Designing a nanobody against a methyltransferase FkbM domain-containing protein

The site on this methyltransferase FkbM domain-containing protein poses a problem of mixed chemistry. A helix presents a phenylalanine beside a glutamate and a lysine, and the surrounding loops add further charges and some nonpolar side chains. A binder has to cover the greasy surface while finding partners for any polar groups it shields from water.

The target sequence is: MVDLNRFEKQIYCQNGEAGILEAIFRRIGTTNKFYVEFGSSFDGSECNTRFFREKRGWSGILMDAEAALPIIGKEFVTAENINFLFEKYKVPGEFDLLSIDIDGNDYWVWKALRAEYSPRVVVIEYNANVPVNRSAVVEYDPHFRWDDTDYYGASLLALTELAATKGYSLLGCESRGINAFFVRNDLVKDNFALRDIQEVYKPPRYEREGGGLGHHPSGRAMKNLR

The binder is a nanobody (VHH), and its starting sequence is: QVQLVESGGRLVQTGGSLRLSCAASGDTFSDLNMGWFRQAPGKEREFVAAISWSGRSTYYADSVAGRFTISRDNAKNTVALQMNSLKPEDTAIYYCAAVEAGTLTGEFDYWGQGTQVTVSS

Modelled complex:
Amino acid sequence: MVDLNRFEKQIYCQNGEAGILEAIFRRIGTTNKFYVEFGSSFDGSECNTRFFREKRGWSGILMDAEAALPIIGKEFVTAENINFLFEKYKVPGEFDLLSIDIDGNDYWVWKALRAEYSPRVVVIEYNANVPVNRSAVVEYDPHFRWDDTDYYGASLLALTELAATKGYSLLGCESRGINAFFVRNDLVKDNFALRDIQEVYKPPRYEREGGGLGHHPSGRAMKNLR
Amino acid sequence: QVQLVESGGRLVQTGGSLRLSCAASGDTFSDLNMGWFRQAPGKEREFVAAISWSGRSTYYADSVAGRFTISRDNAKNTVALQMNSLKPEDTAIYYCAAVEAGTLTGEFDYWGQGTQVTVSS
Repeated sequence: MVDLNRFEKQIYCQNGEAGILEAIFRRIGTTNKFYVEFGSSFDGSECNTRFFREKRGWSGILMDAEAALPIIGKEFVTAENINFLFEKYKVPGEFDLLSIDIDGNDYWVWKALRAEYSPRVVVIEYNANVPVNRSAVVEYDPHFRWDDTDYYGASLLALTELAATKGYSLLGCESRGINAFFVRNDLVKDNFALRDIQEVYKPPRYEREGGGLGHHPSGRAMKNLR
Repeated sequence: QVQLVESGGRLVQTGGSLRLSCAASGDTFSDLNMGWFRQAPGKEREFVAAISWSGRSTYYADSVAGRFTISRDNAKNTVALQMNSLKPEDTAIYYCAAVEAGTLTGEFDYWGQGTQVTVSS
């Protein structure tokens, strides 16, 4: 069993994602070295794909609602427009990496993506403030804006269940409890020994204003999926 | 290099229907993502609908979803907007717009002159 957290290296990313992703791709190889990232930041300086673009010869599509550079598509990504956007930018059906971090509708956007789009690896933000045994997601709102509380996105269990319907398996989470890593099922055999969700779940290990870990409670109920 | 000409705008009654058409010149139409925008007097231009270069993906503004349908005919180099259940709030100049697929600009580069739609009570 390979513990992906041992490979964490924060290289242009918010947390240890670059190292984890490099360890994953060392095992499964690459194909077209193509990525798509939602939430790349306004200038693409702190994101999950910059290391691969600058140091590993990858190319792809960056999207951000506040984009300030020509290399980044200025897009507010929703469940309604995700497939139009993939066609707009001519995203290939098969590619290496999808990174989703849009601060709220992450679950719904991934759910809406057509099955013809088949990234080999998905990194997606999960809501670590939700206990590992709870399958929950925010109600879909195409105008969603995060308010710095624990009301956003989806629990790790909800994302894992969604991933299973799309043919993906949970590999792990980075140590601060922000991003989860999924691999397409055909790439599991001979590359990874999957662990129980309870073993890979990471609680929030980031500080909030005023002390404590995780985000402030919103008082808003997330939708239980089961 | 791409020129867009809208047609079909006219006066209609509330609850009525209207079909707008946009003819594109040039032999790259099949590589264009197409959209419709509108601008009411004294207001900023707003998005209405878009259709991907392949025709497989469409996207609508909330205010028109379920009432308007965008379509394209690559053989005729046209894009259409079928507008049903029209409301006075739909009164505007409607613009056809285009952008080449695969560009990273995110904005539409080519614009028509517009066609007036007026919805009376």

All structures and binding effects described here are computed, not measured. Numbering runs sequentially along each chain and follows no antibody scheme.

In the starting model, the binder's CDR2 loop sits against target Phe84 and Glu87, while CDR3 meets target Lys88 and Lys90. Each round edits the reference, meaning the best design so far, and is compared with it. Replacements carry forward only when a variant becomes the new reference.

Round 1 makes S57V in CDR2, and the variant's predicted affinity for the target decreases. Binder Ser57 rests against target Phe84 and hydrogen-bonds to Glu87 and Arg114. Valine touches target Asn83, Phe84 and Glu87 but has no hydroxyl for those bonds, and the backbone of binder Arg56 also loses its bond to target Arg114. A new backbone bond between binder Leu104 and target Gly73 apparently does not compensate.

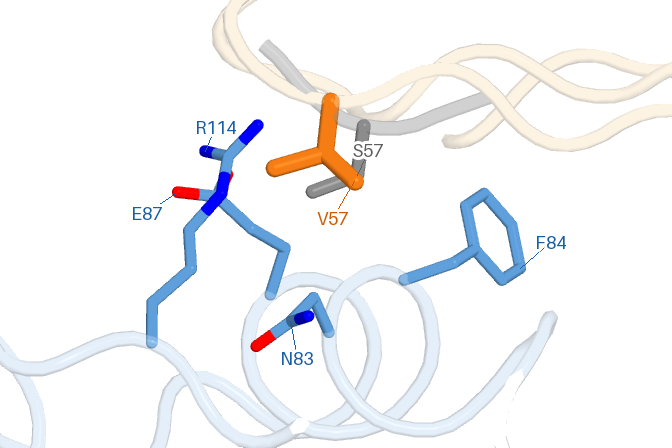
S57V near target Asn83, Phe84, Glu87 and Arg114, with the old side chain gray, the new one orange and target residues blue. Only one of the repeated predictions is pictured each time, with dashes for its possible hydrogen bonds; the description keeps to bonds found in a majority of the models.

Round 2 pairs S52E with Y59T, both in CDR2, and modeling suggests that the binder loses much of its affinity. In the reference, Ser52 contacts target Phe84 and hydrogen-bonds to Glu87, while binder Tyr59 lies against target Glu80 and Asn81. The variant cannot be placed reliably. Repulsion between the new glutamate and target Glu87 is a plausible but unconfirmed cause.

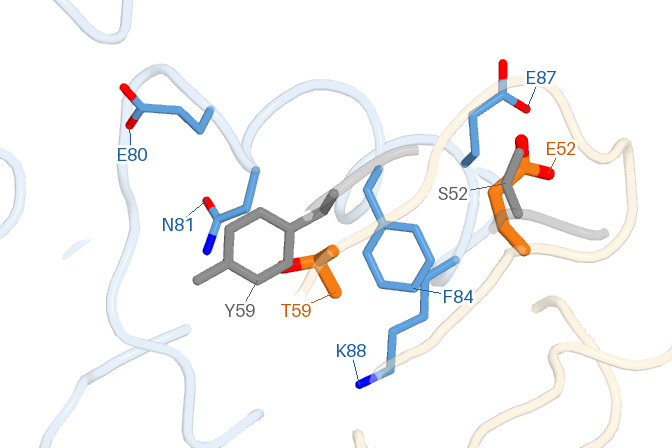
S52E and Y59T with target Glu80, Asn81, Phe84 and Glu87.

Round 3 combines S54K in CDR2 with G102S in CDR3. With both present, the binder's hold is expected to loosen sharply. Binder Ser54 hydrogen-bonds to target Glu87, whereas lysine merely leans on it despite their opposite charges. Binder Ser102 keeps glycine's backbone bond to target Lys88, and binder Arg56 gains contact with target Arg114. The lost hydrogen bond, strain from replacing a flexible glycine, or both could be responsible.

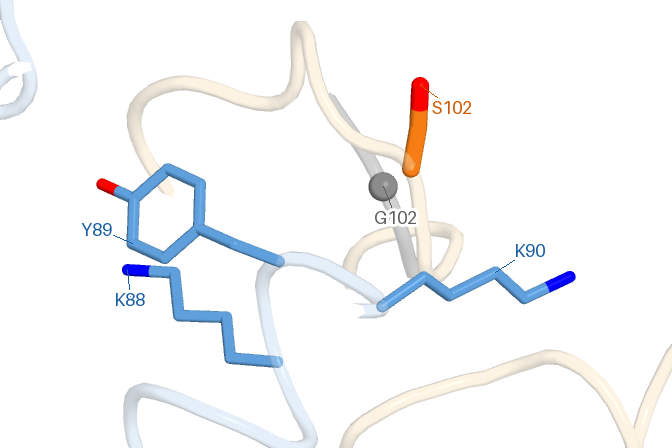
G102S beside target Lys88, Tyr89 and Lys90.

Round 4 introduces I51L in CDR2 and A101L in CDR3, and predicted affinity falls steeply. Binder Ile51 only grazes target Phe84, and binder Ala101 sits against target Lys90. No dependable model of the new complex emerges, so contacts cannot explain the loss.

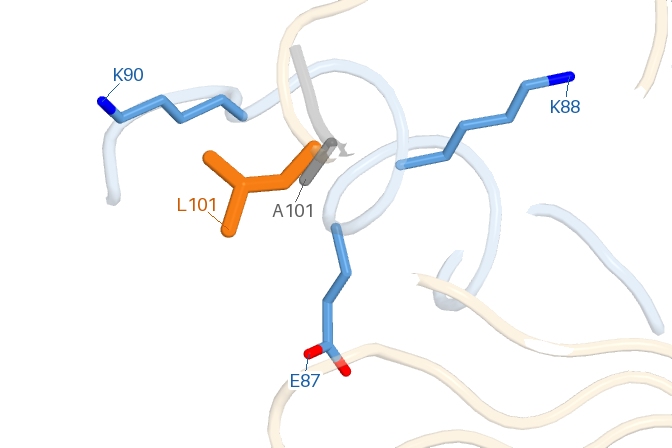
A101L with target Glu87, Lys88 and Lys90.

In round 5, modeling suggests that the binder loses affinity upon S57H. Histidine contacts target Asn83, Phe84 and Glu87 and hydrogen-bonds to Glu116, but gives up serine's bonds to Glu87 and Arg114. As with valine, the backbone bond from binder Arg56 to target Arg114 disappears, suggesting that this polar network matters more than added surface.

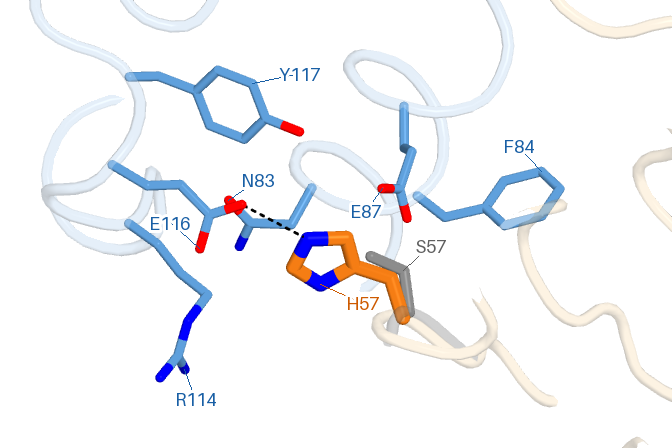
S57H among target Asn83, Phe84, Glu87, Arg114 and Glu116.

Round 6 makes S52A, with which the binder's hold is predicted to stay about the same. Alanine keeps the contacts with target Phe84 and Glu87 but drops the hydrogen bond to Glu87, so this hydroxyl appears dispensable. The starting design remains the reference.

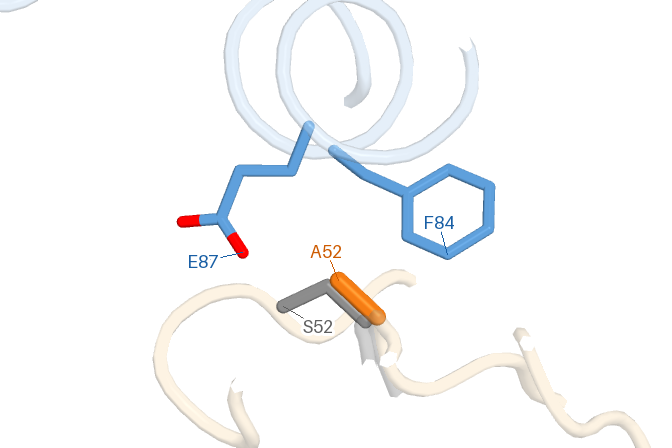
S52A beside target Phe84 and Glu87.

Round 7 joins R56N in CDR2 to G102A, and the variant's computed affinity decreases greatly. In the reference, Arg56 forms a salt bridge with target Glu116 and a backbone bond to Arg114, although it also lies near that arginine's like charge. Binder Gly102 bonds to the backbone of target Lys88. The variant's placement is uncertain, but losing either the salt bridge or glycine's flexibility could be costly.

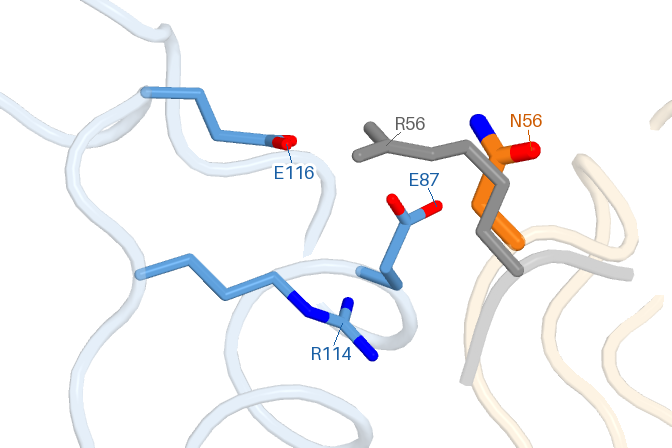
R56N with target Glu87, Arg114 and Glu116.

Round 8 brings S54T and Y59T together, and modeling suggests that the binder gains affinity. Binder Thr54 keeps the hydrogen bond to target Glu87 and now also packs against it, plausibly through the added methyl group. Binder Thr59 touches target Asn81 and Phe84, where tyrosine touches Glu80 and Asn81, and binder Arg56 gains contact with target Glu87. Neither replacement can be credited alone, though the result casts suspicion on S52E in round 2. This variant becomes the reference.

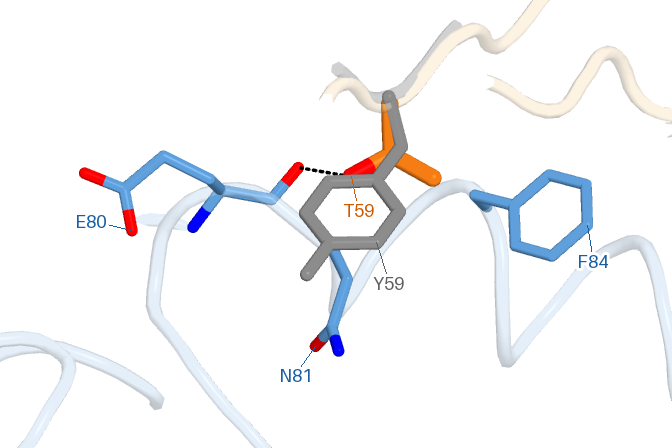
Y59T beside target Glu80, Asn81 and Phe84.

Round 9 places L104W and T105Y in CDR3, and with them the binder's hold is predicted to loosen greatly. Binder Leu104 touches target Ile71 and shares a backbone bond with Gly73. Tryptophan reaches target Gly60, Ile61 and Ile71 but loses that bond. Binder Tyr105 keeps threonine's contact with target Pro70 but not its backbone bond to Tyr89, and binder Asn33 loses its bond to the target's Lys88 backbone. The bulky rings may push the loop out of register.

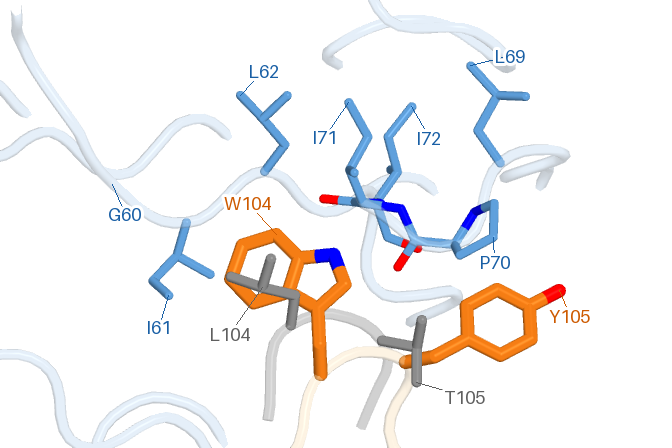
L104W and T105Y near target Gly60, Ile61, Pro70 and Ile71.

Round 10 makes V99G and G102N in CDR3, and predicted affinity drops sharply. Binder Val99 barely reaches target Lys88, whose backbone bonds to binder Gly102. The variant yields no trustworthy bound structure, though removing one glycine and adding another might well reshape the loop.

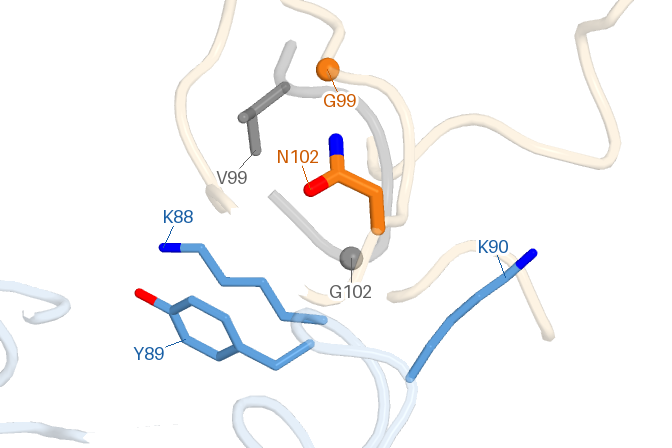
V99G and G102N with target Lys88, Tyr89 and Lys90.

In round 11, modeling suggests that the binder gains affinity upon V99I. Isoleucine is one carbon larger and settles against target Lys88, which valine only brushes. Lysine has a long hydrocarbon stem beneath its charge, which probably suits a nonpolar neighbor. V99I joins S54T and Y59T in the reference.

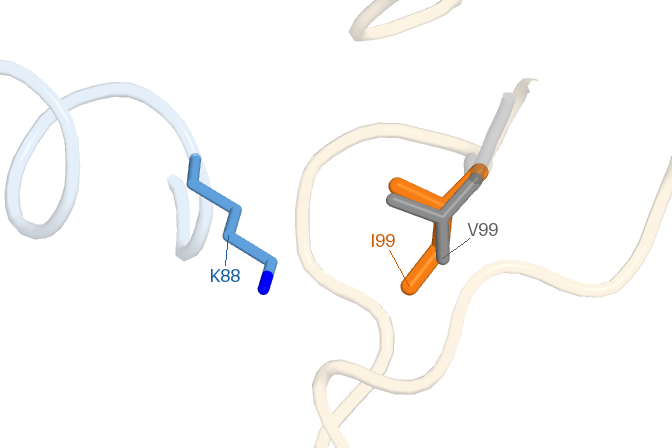
V99I beside target Lys88.

Round 12 makes G106M in CDR3. Provided it is present, the binder's hold is expected to loosen markedly. The backbone of binder Gly106 hydrogen-bonds to target Lys88. Methionine instead touches target Lys74, and binder Ile99 also loses contact with Lys88. The large side chain seems to pry the loop away from that lysine.

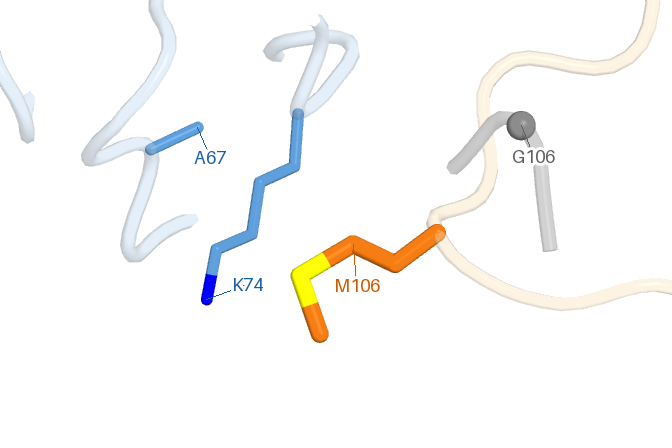
G106M near target Ala67 and Lys74, with the old binder laid onto the new pose.

Round 13 combines G102S with T105D, and the variant's predicted affinity decreases greatly. In the reference, these positions supply a backbone bond to target Lys88 and a contact with target Pro70. The new complex is too uncertain to interpret, although a replaced binder Gly102 again accompanies a large loss.

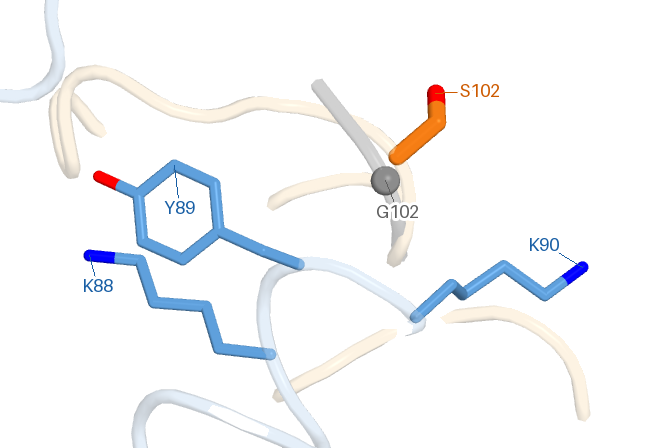
G102S near target Lys88, Tyr89 and Lys90, with the variant laid onto the earlier design's pose.

Round 14 pairs S57Q with G106M, and modeling suggests a heavy loss of affinity. Glutamine touches target Asn83, Phe84 and Glu87 without serine's hydrogen bonds, and methionine again trades the bond to target Lys88 for contact with Lys74. Binder Arg56 loses its backbone bond to target Arg114, while binder Ile99 and Thr105 leave target Lys88 and Pro70, respectively. New contacts from binder Leu104 to target Ile61 and Tyr89 seem insufficient to offset this.

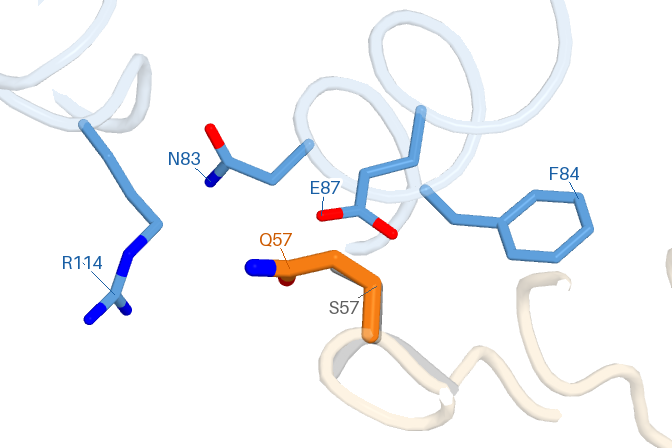
S57Q among target Asn83, Phe84, Glu87 and Arg114.

Round 15 introduces I99M and G106S, with which the binder's hold is predicted to loosen substantially. Methionine still lies against target Lys88, and serine keeps the backbone bond to it. Only the contact between binder Thr105 and target Pro70 disappears, which hardly explains so large an effect.

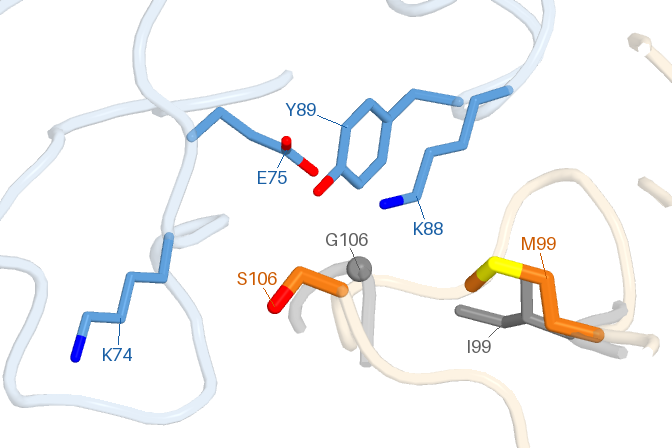
I99M and G106S with target Lys74, Glu75, Lys88 and Tyr89.

Round 16 makes S52G in CDR2 and E100R in CDR3, and the variant's predicted affinity increases. Glycine gives up serine's hydrogen bond and only skims target Phe84 and Glu87. However, the backbones of binder Trp53 and Thr54 gain bonds to target Glu87, and Trp53 packs against it, while binder Arg56 loses a salt bridge to it. Removing the side chain may let the loop close around the carboxylate. Neither Glu100 nor Arg100 of the binder steadily touches the target, but the charge reversal could still contribute. Both replacements are kept.

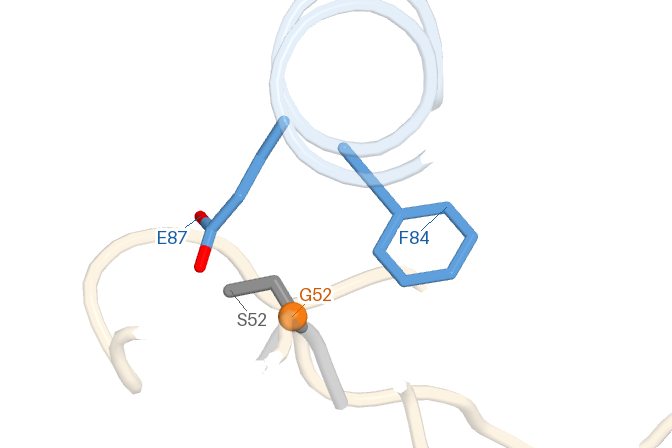
S52G beside target Phe84 and Glu87.

The best design overall carries S52G, S54T, Y59T, V99I and E100R. It is predicted to bind far better than the starting design, and its interface is modeled with confidence.

Its sequence is: QVQLVESGGRLVQTGGSLRLSCAASGDTFSDLNMGWFRQAPGKEREFVAAIGWTGRSTTYADSVAGRFTISRDNAKNTVALQMNSLKPEDTAIYYCAAIRAGTLTGEFDYWGQGTQVTVSS

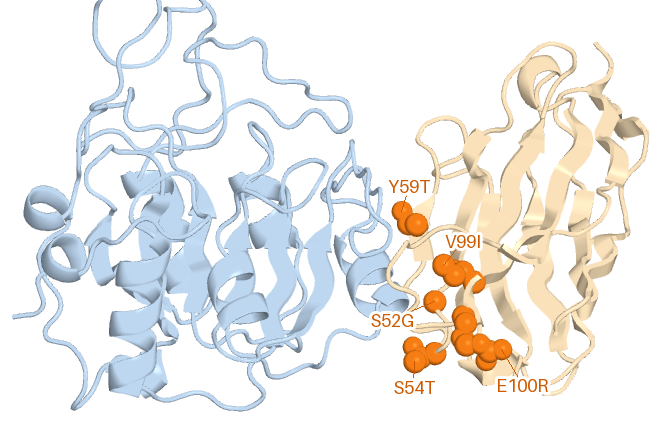
The whole final complex, with the target pale blue, the binder pale orange and side chains that differ from the start as orange spheres.

The predictions favor a binder that surrounds target Glu87 with hydrogen bonds and covers Phe84 with compact side chains. In CDR2, that means serine at 57, a small residue at 52 and the pair of threonines at 54 and 59, with Arg56 retained to meet target Arg114 and Glu116. In CDR3, they favor isoleucine at 99 against target Lys88 and glycines at 102 and 106, whose backbones bond to it, although Gly102 is only ever replaced alongside another residue. They disfavor larger side chains at binder positions 57 and 106 and, on the weaker evidence of paired replacements, glutamate at 52, lysine at 54 and bulky aromatics at 104 and 105. Extra contact is not predicted to pay when it costs the hydrogen bonds that hold these loops against the target.